Client: The target is a DUF7716 domain-containing protein from Shewanella: MRLTLTLETLLSQLGSFSWHLDVYKALEQPLNPTMAVLIIDDELEEERDQQDDPLDPQTQGYQYFLSIADLQSIKANLEQQMPNATLHDLIHAVSYYDQTDAYMNLES

The starting binder is: MRERLKKYLEEKLKLTVEVFKNKNGKKVGRVTMGGKPKHQSDDLDMLLFQLKKRYKHKLKQFSKEEVEVMADISMEKVKKALNQ

A model of the two together, with the target as the first chain:
């Protein structure tokens, strides 16, 4: 599977994607709702580099971002803390996780 | 041999597992590494997947053997925590 979406579309439809899928993003963009993300089924990618990473996303200027499993876990964690979380709140939680490798804690 | 590697990686990773109940009363495993929460799920296959992706893409210095051992450690700890 190969699908390009905006970040906001992906996050609003997150439950409709298999948790096995990987998400790629452009290298130099900070996260924003309208940025393009590329959704890939890693098992279907044929050409790979020496680290067993798919080559095609790299040639298109995309880098590995997070898996759907990660995004679903981030959303579940955020909702435990903020039941009324907005899409903007979720983007902040995703950005924090991507930068720090930890869930955002709203009490800090 | 493999036991020594497991012990070394546990000390290096500082991997712990917590279990808690969510809003629906369902047990959820939460994995921490280096004192920070990394993943949570009630699905062991999903937790293993997330840990493998983290090792491959975020830490990228681990060998295939080290990844296998980390996966074994993670699976054992998650199973133990979820069965309590």
């Amino acid at each position: 599977m190969r699908l390009t979406l905006t970040l906001e579309t992906l996050l609003s439809q997150l439950g409709s994607f298999s948790w096995h899928l990987d998400v790629y993003k452009a290298l130099e963009q900070p996260l924003n709702p309208t940025m393009a993300v590329l959704i890939i089924d890693d098992e279907l990618e044929e050409e790979r580099d020496q680290q067993d990473d798919p080559l095609d996303p790299q040639t298109q200027g995309y880098q590995y971002f997070l898996s759907i499993a990660d995004l679903q876990s981030i959303k579940a964690n955020l909702e435990q803390q903020m039941p009324n979380a907005t899409l903007h709140d979720l983007i902040h939680a995703v950005s924090y996780y991507d930068q720090t490798d930890a869930y955002m804690n709203l009490e800090s | 041999m493999r036991e020594r590697l497991k012990k070394y990686l546990e000390e290096k990773l500082k991997l712990t597992v917590e279990v808690f109940k969510n809003k629906n009363g369902k047990k959820v495993g939460r994995v921490t590494m280096g004192g920070k929460p990394k993943h949570q799920s009630d699905d062991l296959d999903m937790l293993l997947f997330q840990l493998k992706k983290r090792y491959k893409h975020k830490l990228k210095q681990f060998s295939k053997e080290e990844v296998e051992v980390m996966a074994d450690i993670s699976m054992e700890k998650v199973k133990k925590a979820l069965n309590q």

Consultant: Every structure and outcome here is a computed prediction, with no binding measurements behind it.

Client: What is the predicted effect of the binder edits P37F, Q50N and H57I?

Consultant: Negative, strongly. Gln50 hydrogen-bonds to the target's Ala69, Asp70 and Ser73, His57 rests on its Tyr64, and Pro37 makes only glancing contact. The variant has no reliable placement, and no single edit can be blamed.

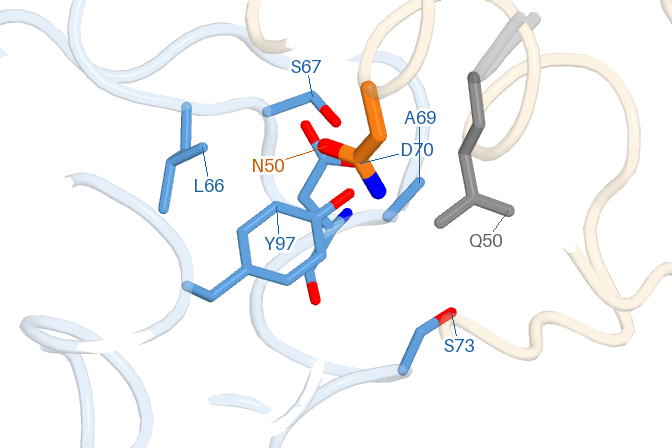
Q50N overlaid on the earlier pose, with the old side chain gray, the new orange, and target residues including Ala69, Asp70 and Ser73 blue. In every panel, a dashed line is a polar contact in that particular model; the text follows the consensus of the predictions, so the two can differ.

Client: Is binding enhanced by Q40H with K53N?

Consultant: No, it is predicted to diminish. Gln40 has a backbone hydrogen bond with target Ser73, and Lys53 a salt bridge with target Asp22. The variant's pose is too uncertain to show what replaces them.

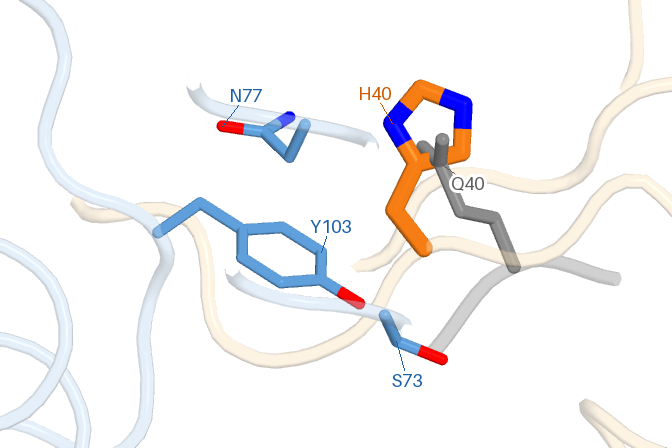
Q40H overlaid on the earlier pose, near target Ser73, Asn77 and Tyr103.

Client: What is the expected outcome of M46F with K56R?

Consultant: Probably diminished binding. Met46 lies against target Trp19 and Ala69, while Lys56 pairs with target Asp52 and Asp53. Arginine keeps the charge, so shape at either position may matter, but there is no dependable pose to check.

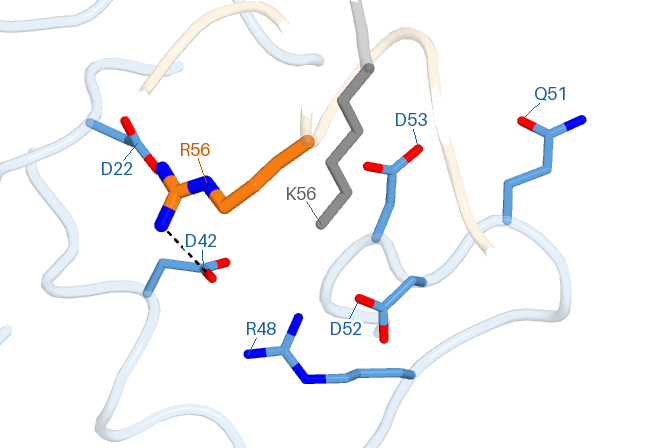
K56R beside target Arg48, Asp52 and Asp53.

Client: Briefly, what should I expect from K23I, F49W and Q50R?

Consultant: They are expected to enhance binding, making this the running best. In helix 2, Arg50 forms a salt bridge with target Asp70 and extends its hydrogen bonding to target Tyr97 and Tyr103. Trp49 keeps target Trp19 and His20 but loses Ser67 and Ala69. Loop residue 23 gives up its faint contact.

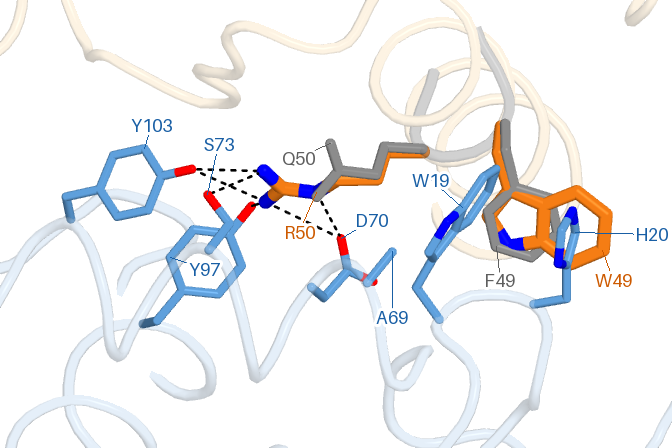
Q50R and F49W with target Trp19, His20, Asp70, Tyr97 and Tyr103.

Client: Is binding gained or reduced with the reversal W49F?

Consultant: Gained, in the prediction, and the edit is carried forward. Phenylalanine recovers target Ser67 and Ala69 while keeping Trp19 and His20. The smaller ring seems to fit better, suggesting the previous step succeeded despite tryptophan.

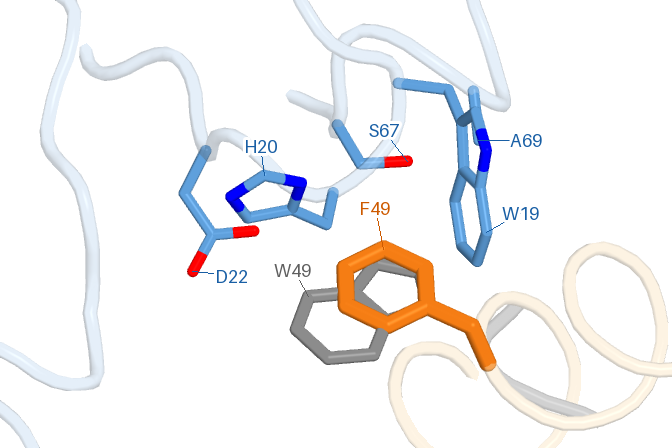
W49F among target Trp19, His20, Ser67 and Ala69.

Client: What's the effect of F49Y with R50F?

Consultant: Negative, as modelled. Tyr49 adds hydrogen bonds to target His20 and Asp22 but loses Ala69. Phe50 only grazes target Asp70, without arginine's salt bridge and hydrogen bonds. Those losses may outweigh the additions.

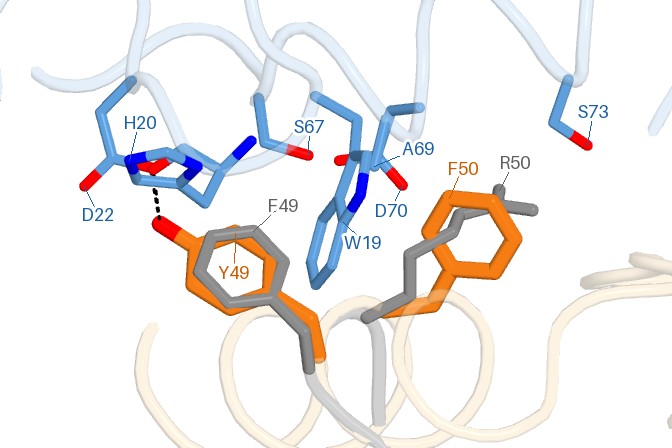
F49Y and R50F with target His20, Asp22, Ala69 and Asp70.

Client: Do P37L and H57E enhance binding?

Consultant: No, predicted binding falls sharply. Pro37 brushes target Ala102 and Tyr103, and His57 leans on target Tyr64. Glutamate may be unwelcome near the target's acidic loop, but no trustworthy pose emerges to support that.

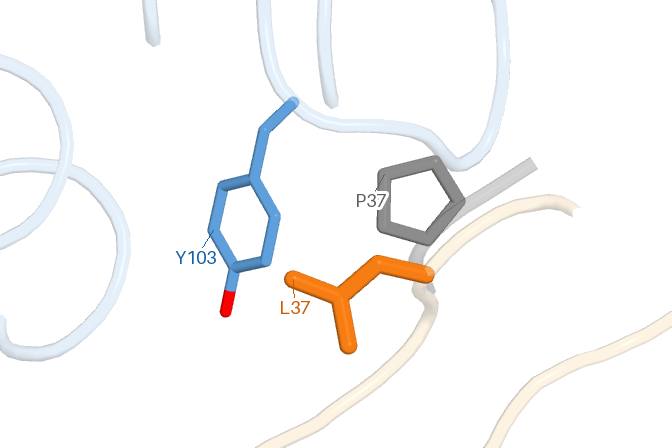
P37L next to target Tyr103.

Client: What outcome is expected from K56H alone?

Consultant: Probably much weaker binding, with no settled pose. Although near the target's positive Arg48, Lys56 forms salt bridges with its Asp52 and Asp53. Histidine, shorter and mostly uncharged, presumably cannot sustain them.

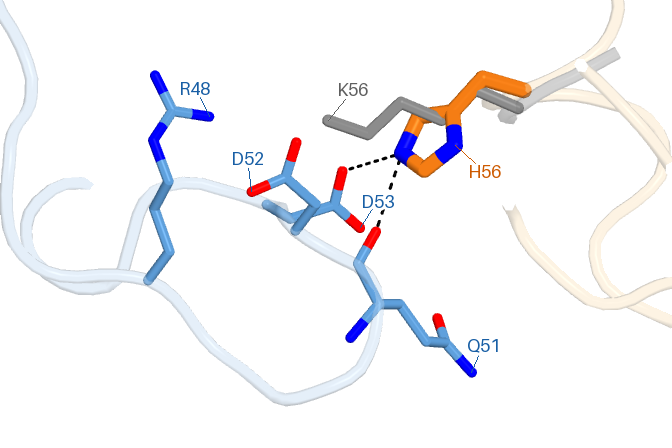
K56H near target Arg48, Asp52 and Asp53.

Client: For my report, what is the expected effect of K38T with R54D?

Consultant: They are expected to enhance binding, and both join the running best. Each removes a salt bridge to target Asp101, which binder Lys58 now takes up. Thr38, in strand 3, keeps the backbone hydrogen bond with target Tyr97. Asp54 puts a like charge near Asp101, so the contacts explain the gain only partly.

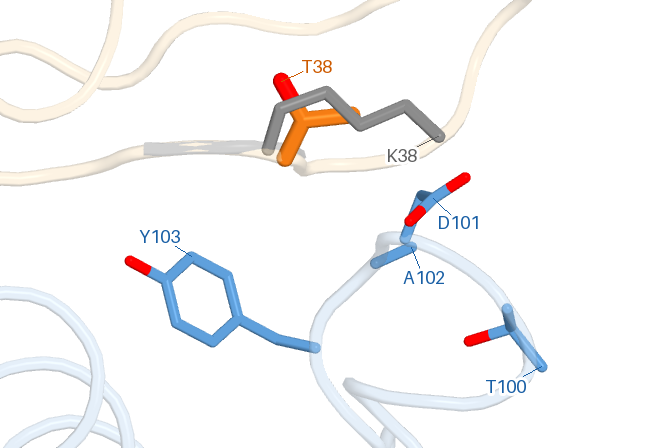
K38T beside target Asp101, Ala102 and Tyr103.

Client: Is binding gained or reduced with T38I and K56E?

Consultant: Greatly reduced, by prediction, with no reliable placement. Thr38 bonds to target Tyr97 through the backbone, and Lys56 pairs with target Asp53. Glutamate would plausibly repel that aspartate, though isoleucine may also contribute.

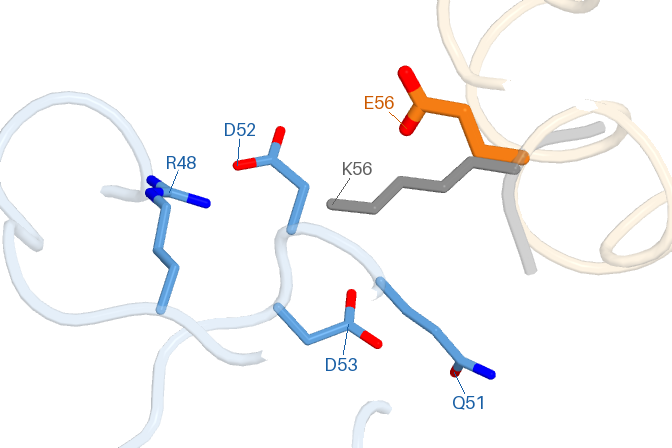
K56E overlaid on the earlier pose, near target Arg48, Asp52 and Asp53.

Client: How do R50Q and K53G affect binding?

Consultant: Positively, in the prediction, giving a new running best. Gln50 keeps target Ala69, Asp70 and Ser73 but lacks arginine's salt bridge and tyrosine bonds, and Gly53 abandons salt bridges to target Asp22 and Asp42. Those losses don't explain a gain. Perhaps the binder settles differently, since its Phe20 now meets target Gln80 and its Asp54 no longer crowds target Asp101.

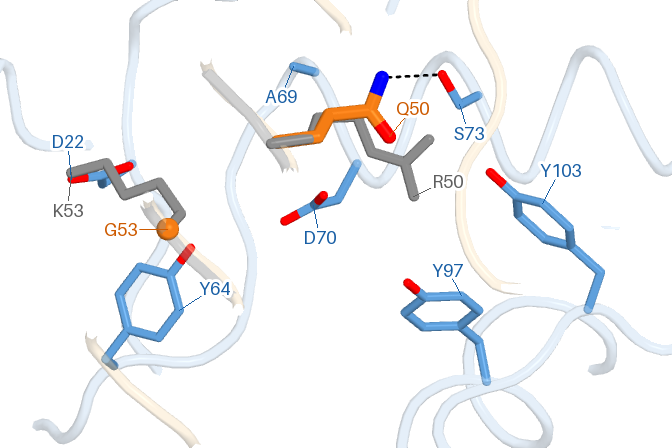
R50Q and K53G with target Asp22, Ala69, Asp70 and Ser73.

Client: Is binding enhanced by P37A with D54R?

Consultant: No, it is predicted to drop steeply. Ala37 retains the backbone hydrogen bond with target Tyr103 but loses proline's packing there. Arg54 only skims target Asp101, where Asp54 had no steady contact, and binder Gln40 loses its bond to target Gln80.

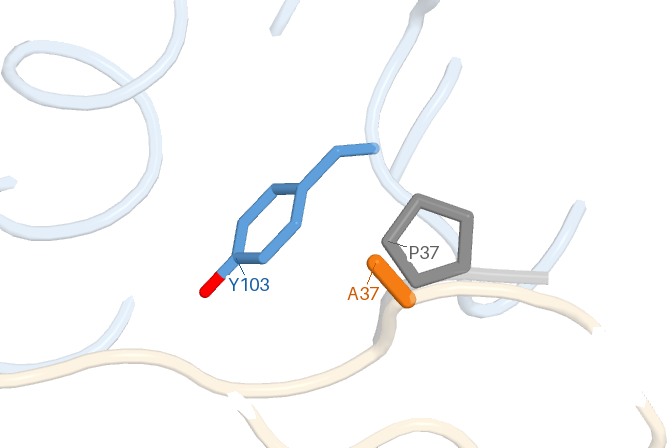
P37A next to target Tyr103.

Client: What is the expected outcome of K36E with Q40H?

Consultant: Probably greatly diminished binding. Position 36 loses contact with target Ala102. His40 holds on to target Tyr103 but drops glutamine's hydrogen bonds to Ser73, Asn77 and Gln80 along the target's helix. Binder Phe20 and Pro37 also lose their packing.

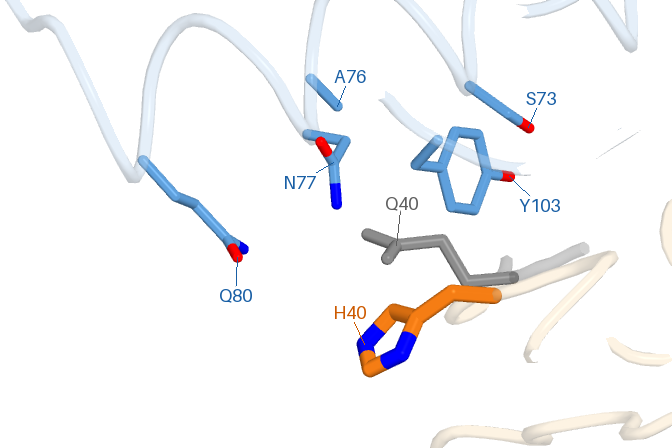
Q40H among target Ser73, Asn77, Gln80 and Tyr103.

Client: In short, what should F49V with Q50Y do?

Consultant: They are expected to diminish binding severely. Valine probably cannot span target Trp19, His20, Ser67 and Ala69 as Phe49 does, and tyrosine may be too bulky for Gln50's place by target Ser73. Without a credible pose, both remain guesses.

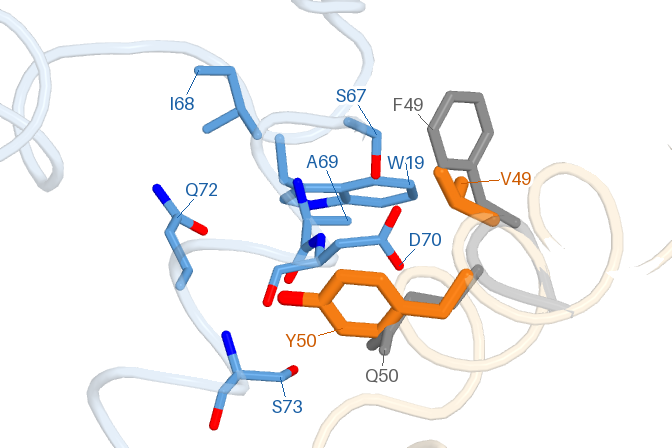
Q50Y and F49V overlaid on the earlier pose, near target Trp19, Ala69, Asp70 and Ser73.

Client: Is binding gained or reduced with H39L?

Consultant: Reduced, by a large predicted margin. Both side chains only brush target Tyr97 and Tyr103, with leucine also grazing Asp70, so direct contacts explain little. Binder Phe20 and Pro37 lose their packing, hinting that His39 helps position the strands.

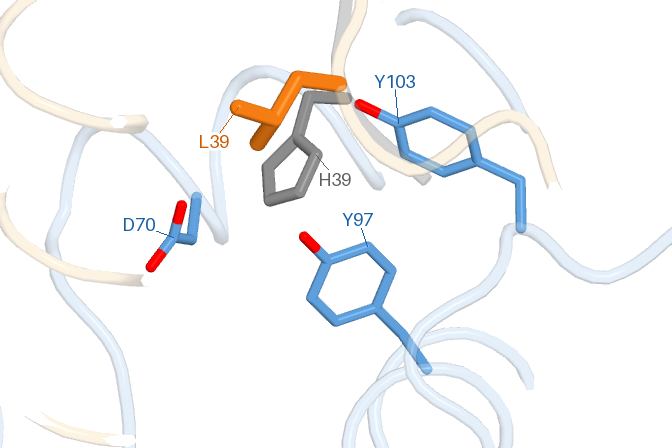
H39L near target Asp70, Tyr97 and Tyr103.

Client: What's the effect of T38K?

Consultant: Negative, as computed. Lysine keeps the backbone bond to target Tyr97 and regains a salt bridge with Asp101. However, binder Asp54 again sits near that aspartate and binder Phe20 leaves target Gln80, which may cost more than the bridge provides.

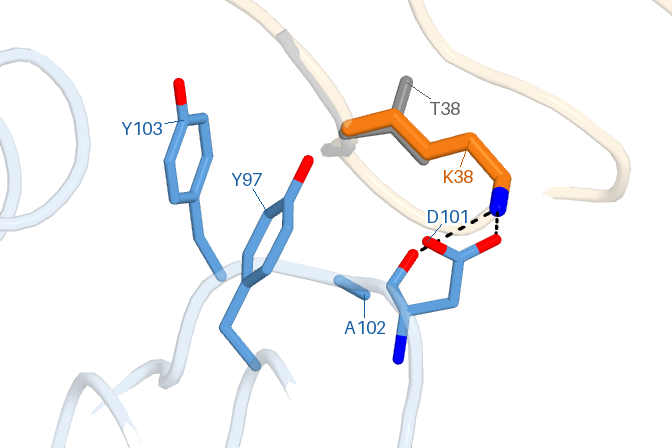
T38K beside target Tyr97 and Asp101.

Client: Does T38K enhance binding when paired with P37A?

Consultant: No, predicted binding is diminished. Lys38 again pairs with target Asp101, with binder Asp54 close by, and Ala37 loses the packing against target Tyr103. The outcome resembles T38K alone, so alanine's own cost is unclear.

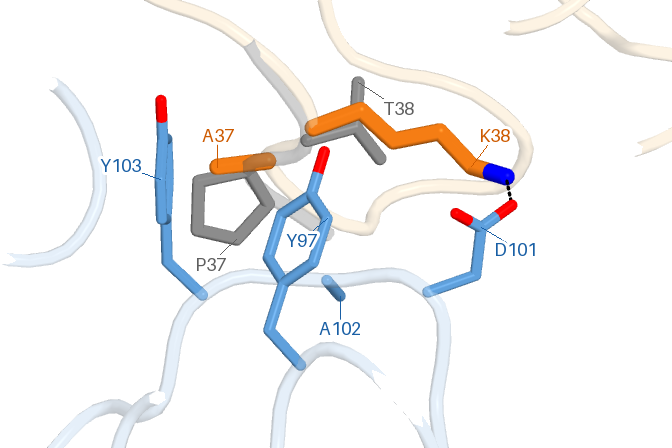
T38K and P37A with target Tyr97, Asp101 and Tyr103.

Client: What outcome is expected from T38K with D54R?

Consultant: Probably much weaker binding. Both new side chains form salt bridges with target Asp101, and Arg54 also engages target Tyr97, while binder Gln40 loses target Gln80. The drop exceeds that of T38K alone, implicating Arg54 despite its favorable-looking contacts.

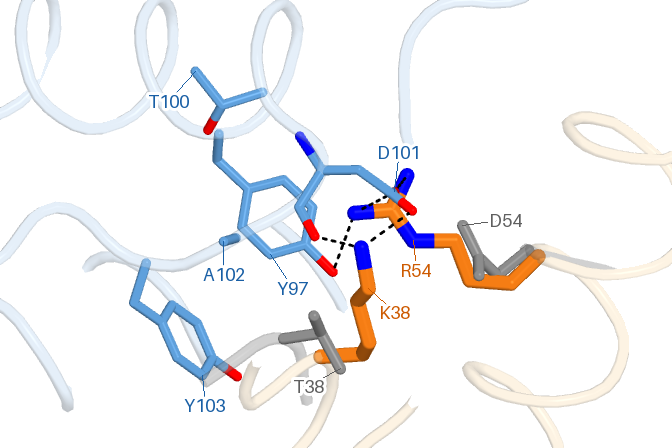
T38K and D54R around target Tyr97 and Asp101.

Client: Is binding gained or reduced with K36E alone?

Consultant: Neither; it is predicted to be about unchanged, and the running best stays. Contact with target Ala102 loosens, and binder Lys58 stops packing against target Asp101, apparently at little cost. This points to Q40H as the main liability in their joint step.

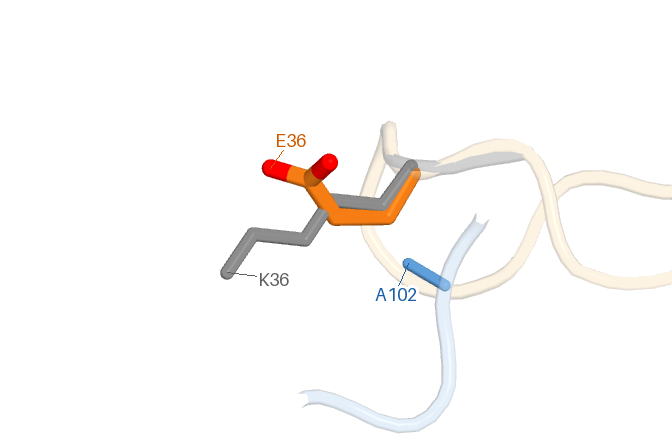
K36E next to target Ala102.

Client: Which design is best overall?

Consultant: The one from the R50Q and K53G step, which differs from the start by K23I, K38T, K53G and R54D. Its interface is confidently modelled, and its predicted binding is far better than the start's: MRERLKKYLEEKLKLTVEVFKNINGKKVGRVTMGGKPTHQSDDLDMLLFQLKGDYKHKLKQFSKEEVEVMADISMEKVKKALNQ

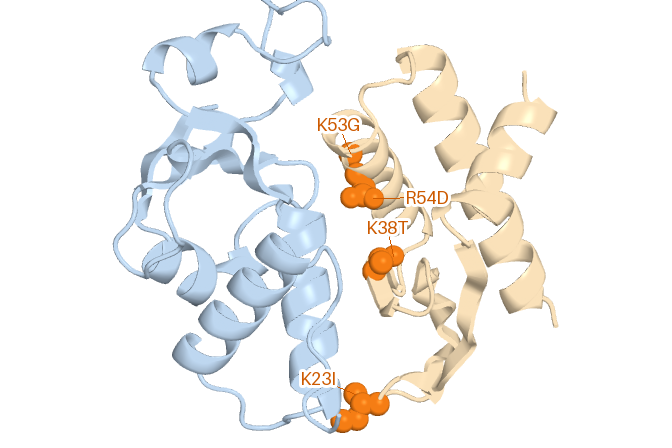
The final complex, with the target pale blue, the binder pale orange and side chains that differ from the start as orange spheres.

Client: What does this target want from a binder?

Consultant: On the binder's helix 2, the predictions favor phenylalanine at 49, alongside Met46, against target Trp19 and Ala69. Position 50 suits a hydrogen-bonding glutamine or arginine facing target Asp70 and Ser73. Lysines at 56, 60 and 64 meet the target's acidic Asp52 and Asp53, while His57 covers target Tyr64 and Lys58 pairs with target Asp101.

On strand 3, they favor Pro37 against target Tyr103, threonine at 38, histidine at 39, and Gln40's amide reaching target Asn77 and Gln80. Position 36 tolerates a charge reversal.

They argue against histidine at 40 or 56, leucine at 39, tryptophan at 49, and restoring positive charges at 38 and 54, where extra salt bridges come with weaker predicted binding.